# Editing a minibinder against a DUF7691 protein

The target is a DUF7691 domain-containing protein from Malaciobacter.

Target sequence: MSSEVIAYAVDRKKIKEIYGCKDKDFISDFMSEFSDEIEELAEDFDVNLSDFESRLDLIVNAKPYGEDDNVWIYNSLYEMFCQKYGELIEHEEFMCYLEDAIDDTPRTAFLQIPADKDFEGADYYSIAYEDLDTFKKIFLTKPSYAHEDYYIDEVNTIFDFAKENKRDLVFFAY

Starting binder: GLSESQREFAEDVSEKLKEYGIKSPPIDRLLSQVGITVDDDLDITVDEEILSEFSENQLNRYYGNFAYKQLMNKKYRELRQ

Co-folded model of the target and the binder:
């Protein structure tokens, strides 16, 4: 069975500050820092490096994206922000439909990343450090599968890591 | 019936599933919204009434998301092994 949810322990403040920062040096430095990953994605999807840079520019300058935009490019940039200002949590396969746990909480979109408006699931969610105890309880009680040992083990691993390291959480659903 | 772009989308999804061999609940939900069901053998079934409602631009967006989830699942699965 494939991994469904990937968790990062991050500094959300640093990620939020990217949006509208208007820092041209950040754009060039980011494109250079993540050049290997961006080049690989560009090759795999037959798009240009400039497709990533132009969207990063929209984020940095707080500009709206186009209506027919490639949502996955923004998702990839967002995950790279989490790699830059956080770390991937070492957890086993985490089988979670995020919408089962946080369907009543507004998605935190500190980057105005478009989501598939017809998709009832969630591609990512973010939980502030201050809310970790509250959401850990929700994740352990609300989903119909919250009694499963494999699920419980990974919720504990993920939330305890973020709590102990005083970090925010960001989840990506794949 | 399906348009050429709709048929091509379903064929491309089927080929990508065979290439990567990945099925996940987020992928299942994404594909079901456009009328594609994936079984445990990674074979697809197409609901033509649903799929026929989608434009080429919409399907390109869904395919990009689908392919990206496929790639990222493969990446993280390999990292765990």
């Amino acid at each position: 069975m494939s991994s469904e949810v990937i968790a990062y322990a991050v500094d959300r403040k640093k990620i939020k500050e990217i949006y509208g920062c208007k820092d041209k040096d950040f754009i060039s430095d980011f494109m250079s820092e993540f050049s290997d990953e961006i080049e690989e994605l560009a090759e795999d999807f037959d798009v240009n490096l400039s497709d990533f840079e132009s969207r990063l520019d929209l984020i940095v300058n707080a500009k709206p994206y186009g209506e027919d935009d490639n949502v996955w490019i923004y998702n990839s940039l967002y995950e790279m922000f989490c790699q830059k200002y956080g770390e991937l949590i070492e957890h086993e396969e985490f089988m979670c439909y995020l919408e089962d746990a946080i369907d009543d909480t507004p998605r935190t979109a500190f980057l105005q990343i478009p989501a598939d408006k017809d998709f009832e699931g969630a591609d990512y969610y973010s939980i502030a450090y201050e809310d970790l105890d509250t959401f850990k309880k929700i994740f352990l009680t609300k989903p119909s599968y919250a009694h499963e040992d494999y699920y419980i083990d990974e919720v504990n691993t993920i939330f305890d890591f973020a709590k102990e390291n005083k970090r925010d959480l960001v989840f990506f659903a794949y | 019936g399906l348009s050429e772009s709709q048929r091509e989308f379903a064929e491309d999804v089927s080929e990508k599933l065979k290439e990567y061999g990945i099925k996940s609940p987020p992928i299942d939900r994404l594909l079901s919204q456009v009328g594609i069901t994936v079984d445990d053998d990674l074979d697809i079934t197409v609901d033509e009434e649903i799929l026929s409602e989608f434009s080429e631009n919409q399907l390109n967006r869904y395919y990009g998301n689908f392919a990206y989830k496929q790639l990222m699942n493969k990446k993280y699965r390999e990292l765990r092994q």

All structures and outcomes here are computed predictions, not measurements, and real binding may differ.

## R29G/L30A/R61K

Binder R29 forms a salt bridge with target E99 and rests against F119, L30 grazes the target, and R61 pairs with target D116. What happens when the first two shrink and the third becomes lysine?

The mutant scores level with its parent, the starting design, which stays. G29 and A30 make no lasting contact, while K61 turns to target D68 and the E67 backbone. The original salt bridges seem dispensable, unless the new contacts compensate.

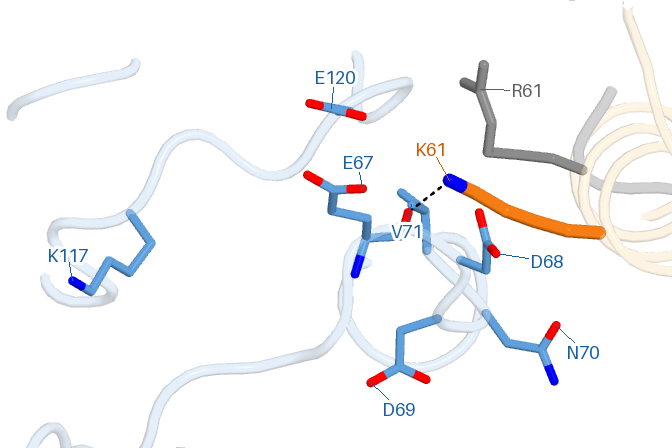
R61K near target E67, D68 and D69, with the old side chain gray, the new one orange and target residues blue. Here and below, any dashes link polar atoms that lie close in one sampled model; the text goes by what most predictions agree on, which may be fewer bonds.

## Y68R/N73D

Binder Y68 lies against target F45, W72, S76 and Y174, and binder N73 hydrogen-bonds to the Y174 backbone. Can charged residues take over these jobs?

This is a poorer predicted binder, and it is dropped. It has no reliable placement on the target, so new contacts cannot be read. Arginine may suit the aromatic patch badly, and aspartate lacks asparagine's hydrogen-bond donor.

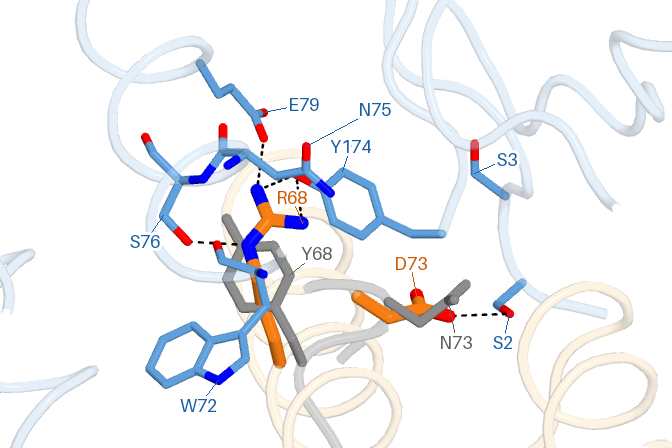
Y68R/N73D with target W72, S76 and Y174.

## M72Q

Binder M72, in helix 4, leans on target Y174. How does a polar side chain of similar length fare?

It scores above the parent and is carried forward. Q72 keeps the Y174 contact and adds a hydrogen bond to target E79. Offering an amide to that carboxylate probably explains the gain, despite some packing lost elsewhere.

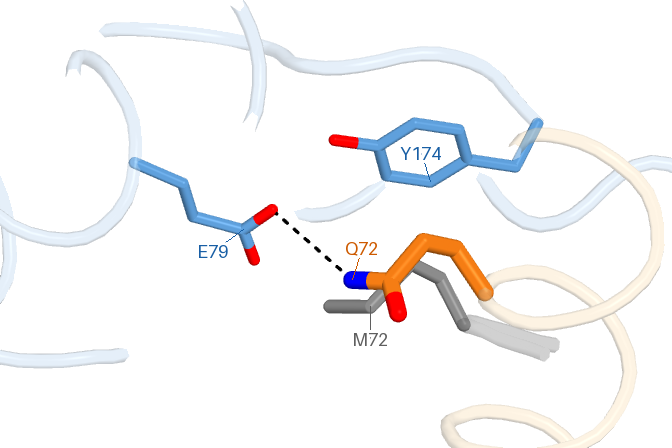
M72Q with target E79 and Y174.

## L71A/Q72V/R77T

In helix 4, L71 touches target F45, Q72 bonds to target E79, and R77 reaches target S2 and E4. What do shorter side chains do here?

They give a far poorer predicted binder, so the parent stays. The binder shifts: A71 and V72 still meet target F45 and Y174, but position 72 loses its E79 bond and T77 only brushes target S2. Lost hydrogen bonds are a plausible cause, though no edit is isolated.

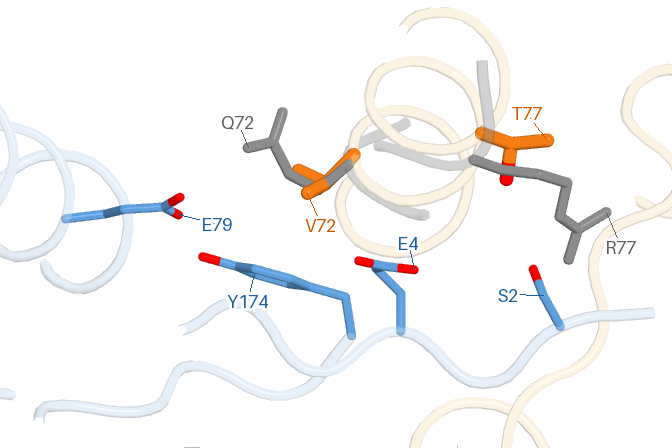
R77T and Q72V with target S2, E4, E79 and Y174.

## S24V/R61H/N73H

Binder loop residue S24 skims the target's two ends, R61 contacts target D68 and D69, and N73 bonds to the backbones of target S2 and Y174. Will valine and two histidines serve?

The mutant scores far below the parent and is discarded. Its position on the target is too uncertain for contacts to explain why. Both mutants altering N73 so far share that uncertainty, hinting that its small amide helps seat the binder.

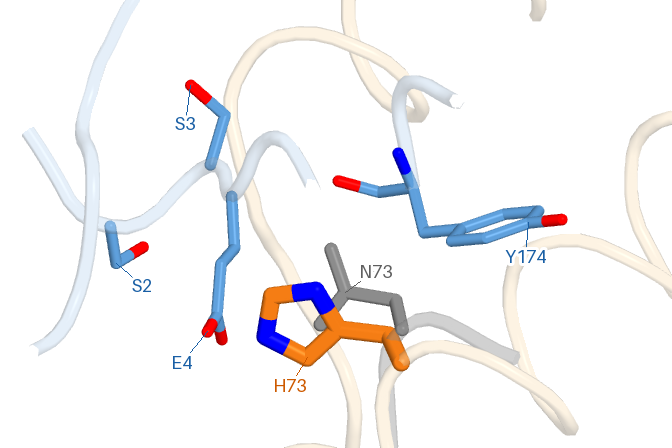
N73H with target S2, E4 and Y174.

## P25K/Y76R

Binder P25, in helix 2, touches target M1, S3 and Y97. Binder Y76 nestles against target E4, I6 and Y174 and hydrogen-bonds to Y8 and E79. Does this acidic target welcome two more positive charges?

The result is a far poorer predicted binder, and neither edit is kept. K25 pairs with target E99 and R76 with target E79, but the bond to target Y8 disappears, as do the links from binder Q72 and K75 to target E79 and E37. New salt bridges apparently cannot replace the network around the tyrosine.

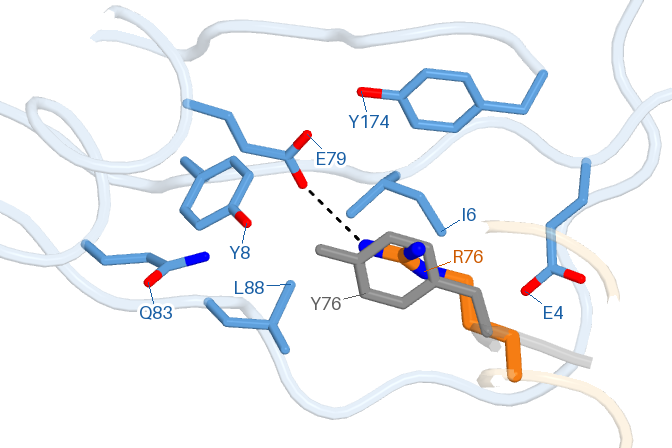
Y76R with target I6, Y8, E79 and Y174.

## N65E

Binder N65, in helix 4, hydrogen-bonds to the backbone of target W72. What does a negative charge change?

The mutant scores about the same, and the parent is retained. E65 bonds to target N75 and touches F119, seemingly an even trade.

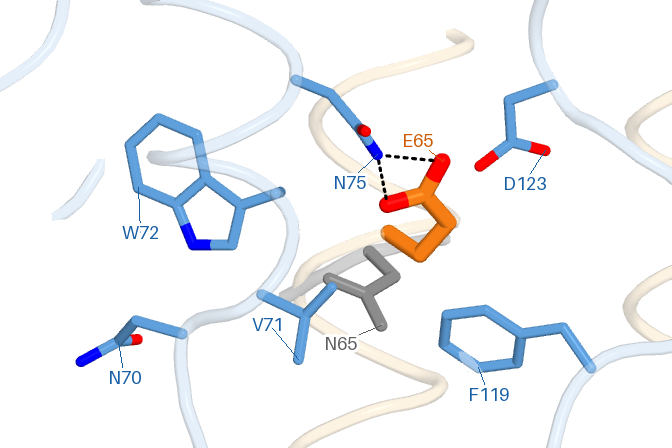
N65E with target W72, N75 and F119.

## R29K/Q58E/Q72M

Binder R29 now meets target A122 and D123, Q58 has no stable partner, and Q72 bonds to target E79. What follows from restoring methionine alongside two other swaps?

This mutant scores below the parent and is set aside. K29 pairs with target E99, E58 remains free, and M72 touches target Y174 without bonding to E79. Given the earlier M72Q result, that missing bond likely contributes.

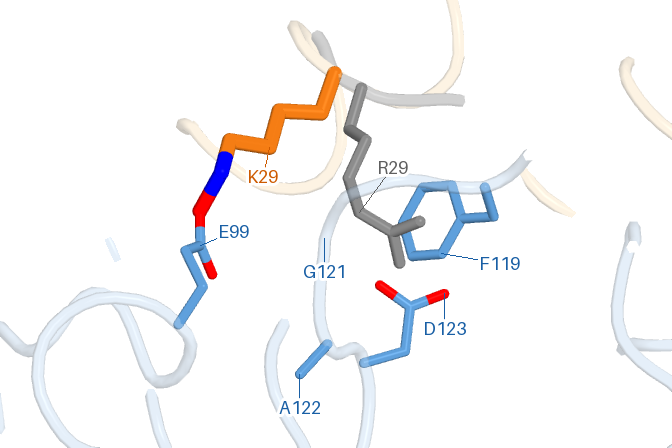
R29K with target E99, A122 and D123.

## K23Y/G64K/L71R

Binder K23 lightly touches target M1 and S2, G64 sits just within reach of target F45 and W72, and L71 rests on F45. How are three larger side chains received?

They make a better predicted binder, which becomes the parent. R71 lies along target L41 and F45 and forms salt bridges with E37, E40 and D44. Y23 meets target M1 and the S2 backbone, while K64 makes little contact. Arginine plausibly helps by laying its hydrocarbon stem on a nonpolar patch and its charged tip among acids, but the edits share the credit.

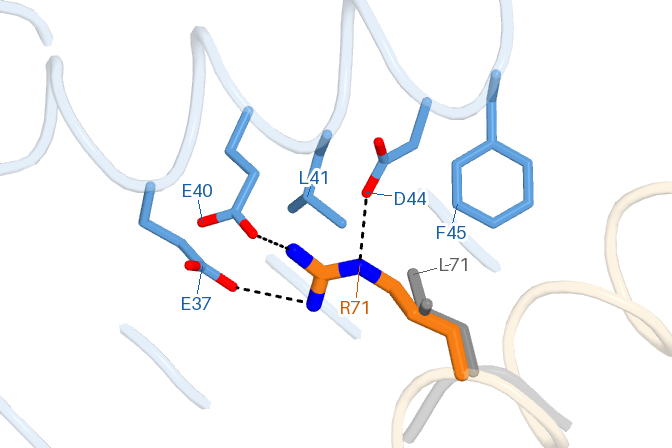
L71R with target E37, E40, L41, D44 and F45.

## Y23K

Binder Y23 lies against target M1 and shares a backbone hydrogen bond with S2. Does returning it to lysine matter?

Hardly: the mutant scores level with the parent, and Y23 stays. K23 still bonds to target S2 through its backbone. The previous gain therefore probably comes from L71R, G64K or both.

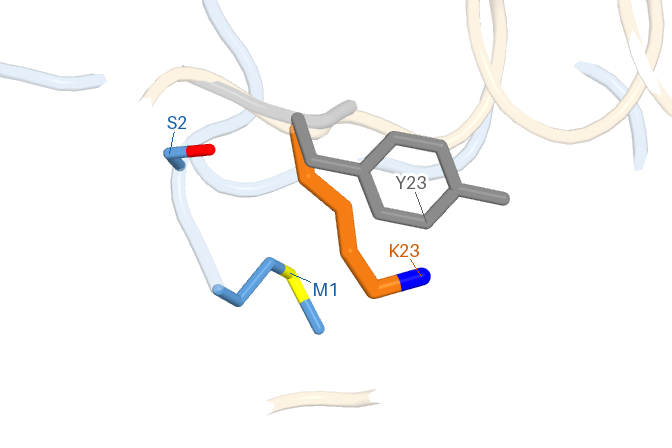
Y23K with target M1 and S2.

## Q72H/N73M

Binder Q72 and N73 hydrogen-bond to target E79 and the Y174 backbone, respectively. Can histidine and methionine stand in for these amides?

The mutant scores far below the parent and is not kept. Both new residues touch target Y174, but both hydrogen bonds vanish. Filling the space appears insufficient here.

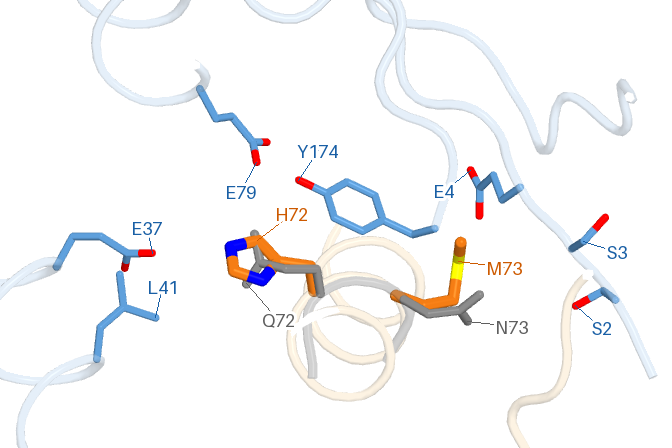
Q72H/N73M with target E4, E79 and Y174.

## P25R/P26A

In helix 2, P25 contacts target M1, S3 and Y97, while P26 sits against target A173 and Y174. What comes of replacing both prolines?

A better predicted binder emerges and takes over as parent. R25 holds on to target M1 and Y97, adding a salt bridge to E99 and a backbone hydrogen bond to S2. A26 keeps its predecessor's contacts. The charge may help, as may backbone NH groups, which proline lacks. Lysine also reached E99 earlier, but Y76R may have masked any benefit.

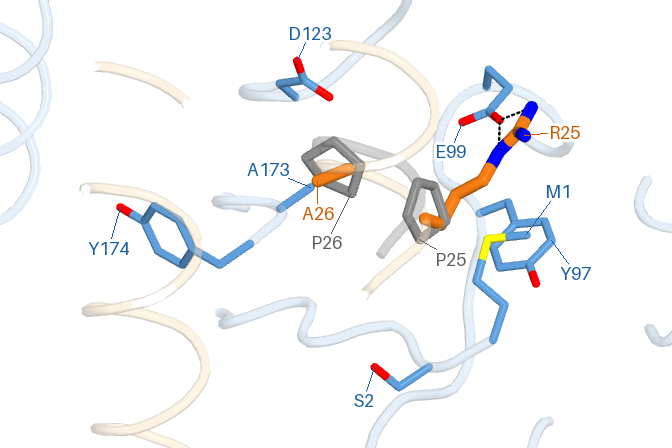
P25R/P26A with target S2, Y97, E99, A173 and Y174.

## R61H/K69L/R80N

Binder R61, K69 and R80 form salt bridges with target D116, D123 and E4, respectively. How does helix 4 do with largely neutral replacements?

It scores below the parent, which stays. H61 touches target D69, L69 meets target A122 and Y174, and N80 hydrogen-bonds to target E4. These contacts seem not to repay the lost charge pairs, though the individual costs are unknown.

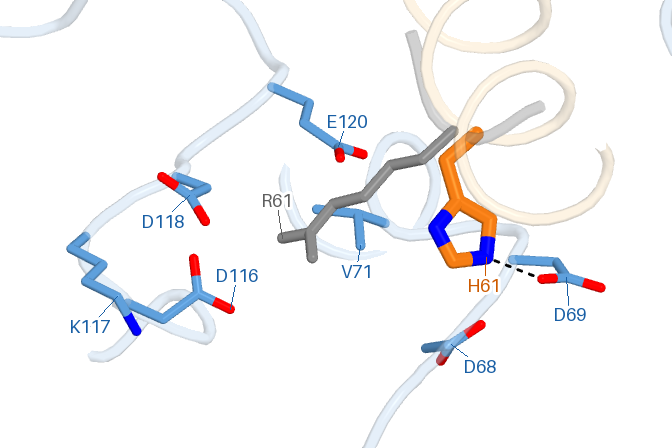
R61H with target D69, V71 and D116.

## K75E

Binder K75, also in helix 4, pairs with target E37. What does reversing its charge do?

It yields a poorer predicted binder, so lysine remains. The salt bridge is gone and E75 sits near target E40, suggesting that repulsion has replaced attraction.

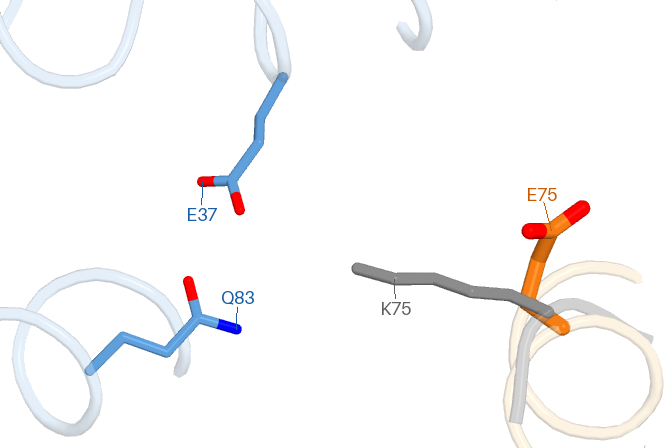
K75E with target E37 and Q83.

## Q33N/R77K

Binder Q33 bonds to the backbone of target D118, and binder R77 bonds to target S2 while touching E4. Do two conservative swaps register?

The predictions show about equal binders, and the parent is unchanged. N33 loses regular contact and K77 only grazes its partners, so these hydrogen bonds appear to contribute little.

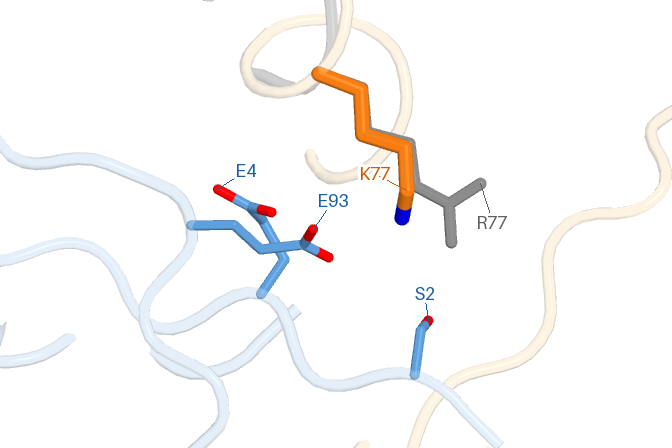
R77K with target S2, E4 and E93.

## A26M/N60W

Binder A26 fits against target A173 and Y174, while N60 scarcely reaches target D69. Is extra bulk useful?

The mutant scores below the parent and is dropped. M26 adds contact with target D123, W60 finds no steady partner, and binder R29 and R77 lose some contact. The cause is unclear, though crowding at 26 or an exposed tryptophan could contribute.

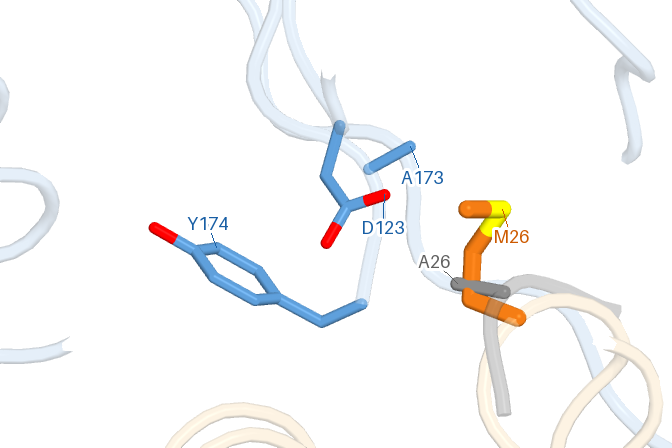
A26M with target D123, A173 and Y174.

## Y23R/R71Y/Q72M

Binder Y23 contacts target M1 and S2, R71 pairs with target E40 and D44, and Q72 bonds to target E79. What if tyrosine and arginine trade places and methionine returns?

This is a far poorer predicted binder, and the parent stands. R23 still touches target M1, and Y71 covers target L41 and F45 and hydrogen-bonds to E40, but forms no salt bridges. M72 lacks the E79 bond, and binder R25 loses target E99. Together, these polar losses probably explain the fall.

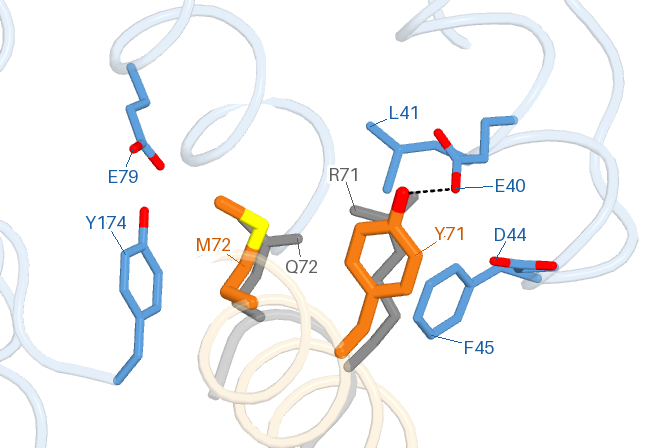
R71Y and Q72M with target E40, D44, F45, E79 and Y174.

## The final design and what the target wants

The best design carries M72Q, K23Y/G64K/L71R and P25R/P26A. It is a far better predicted binder than the start, with a confidently modelled interface.

Final sequence: GLSESQREFAEDVSEKLKEYGIYSRAIDRLLSQVGITVDDDLDITVDEEILSEFSENQLNRYYKNFAYKQRQNKKYRELRQ

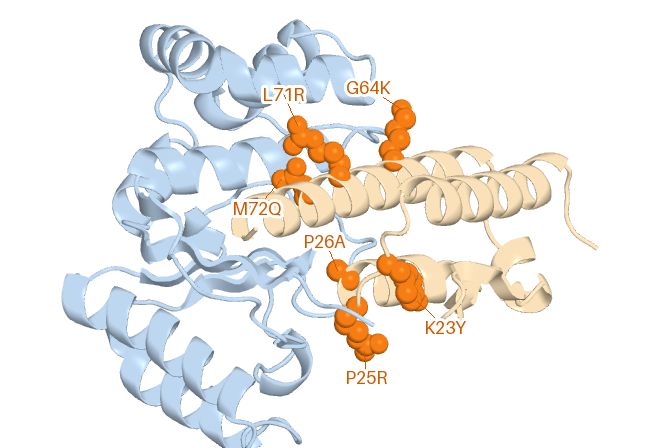
The final complex, with the target pale blue, the binder pale orange and side chains that differ from the start as orange spheres.

The predictions favor a helix 4 that combines aromatic packing with well-placed hydrogen bonds. Glutamine at binder position 72, bonding to target E79, has the most direct support. Combined edits also argue for keeping N73 on the target's Y174 backbone, Y68 against target F45 and W72, and Y76 beside target I6, Y8 and E79.

Around this core, they favor long, positive side chains facing acids. Binder K75 opposite target E37 is tested alone. Evidence from grouped edits supports R71 by target E40 and D44, R25 by target E99, and the set of R61, K69 and R80. Binder K64 also pairs with target D69 in the final model, and a small residue seems sufficient at 26.

Binder positions 23, 33, 65 and 77 each tolerate at least one substitution. The predictions disfavor an acid at 75, added bulk at 26 and 60 together, and trading the core's amides or tyrosines for other side chains, even ones that make new salt bridges.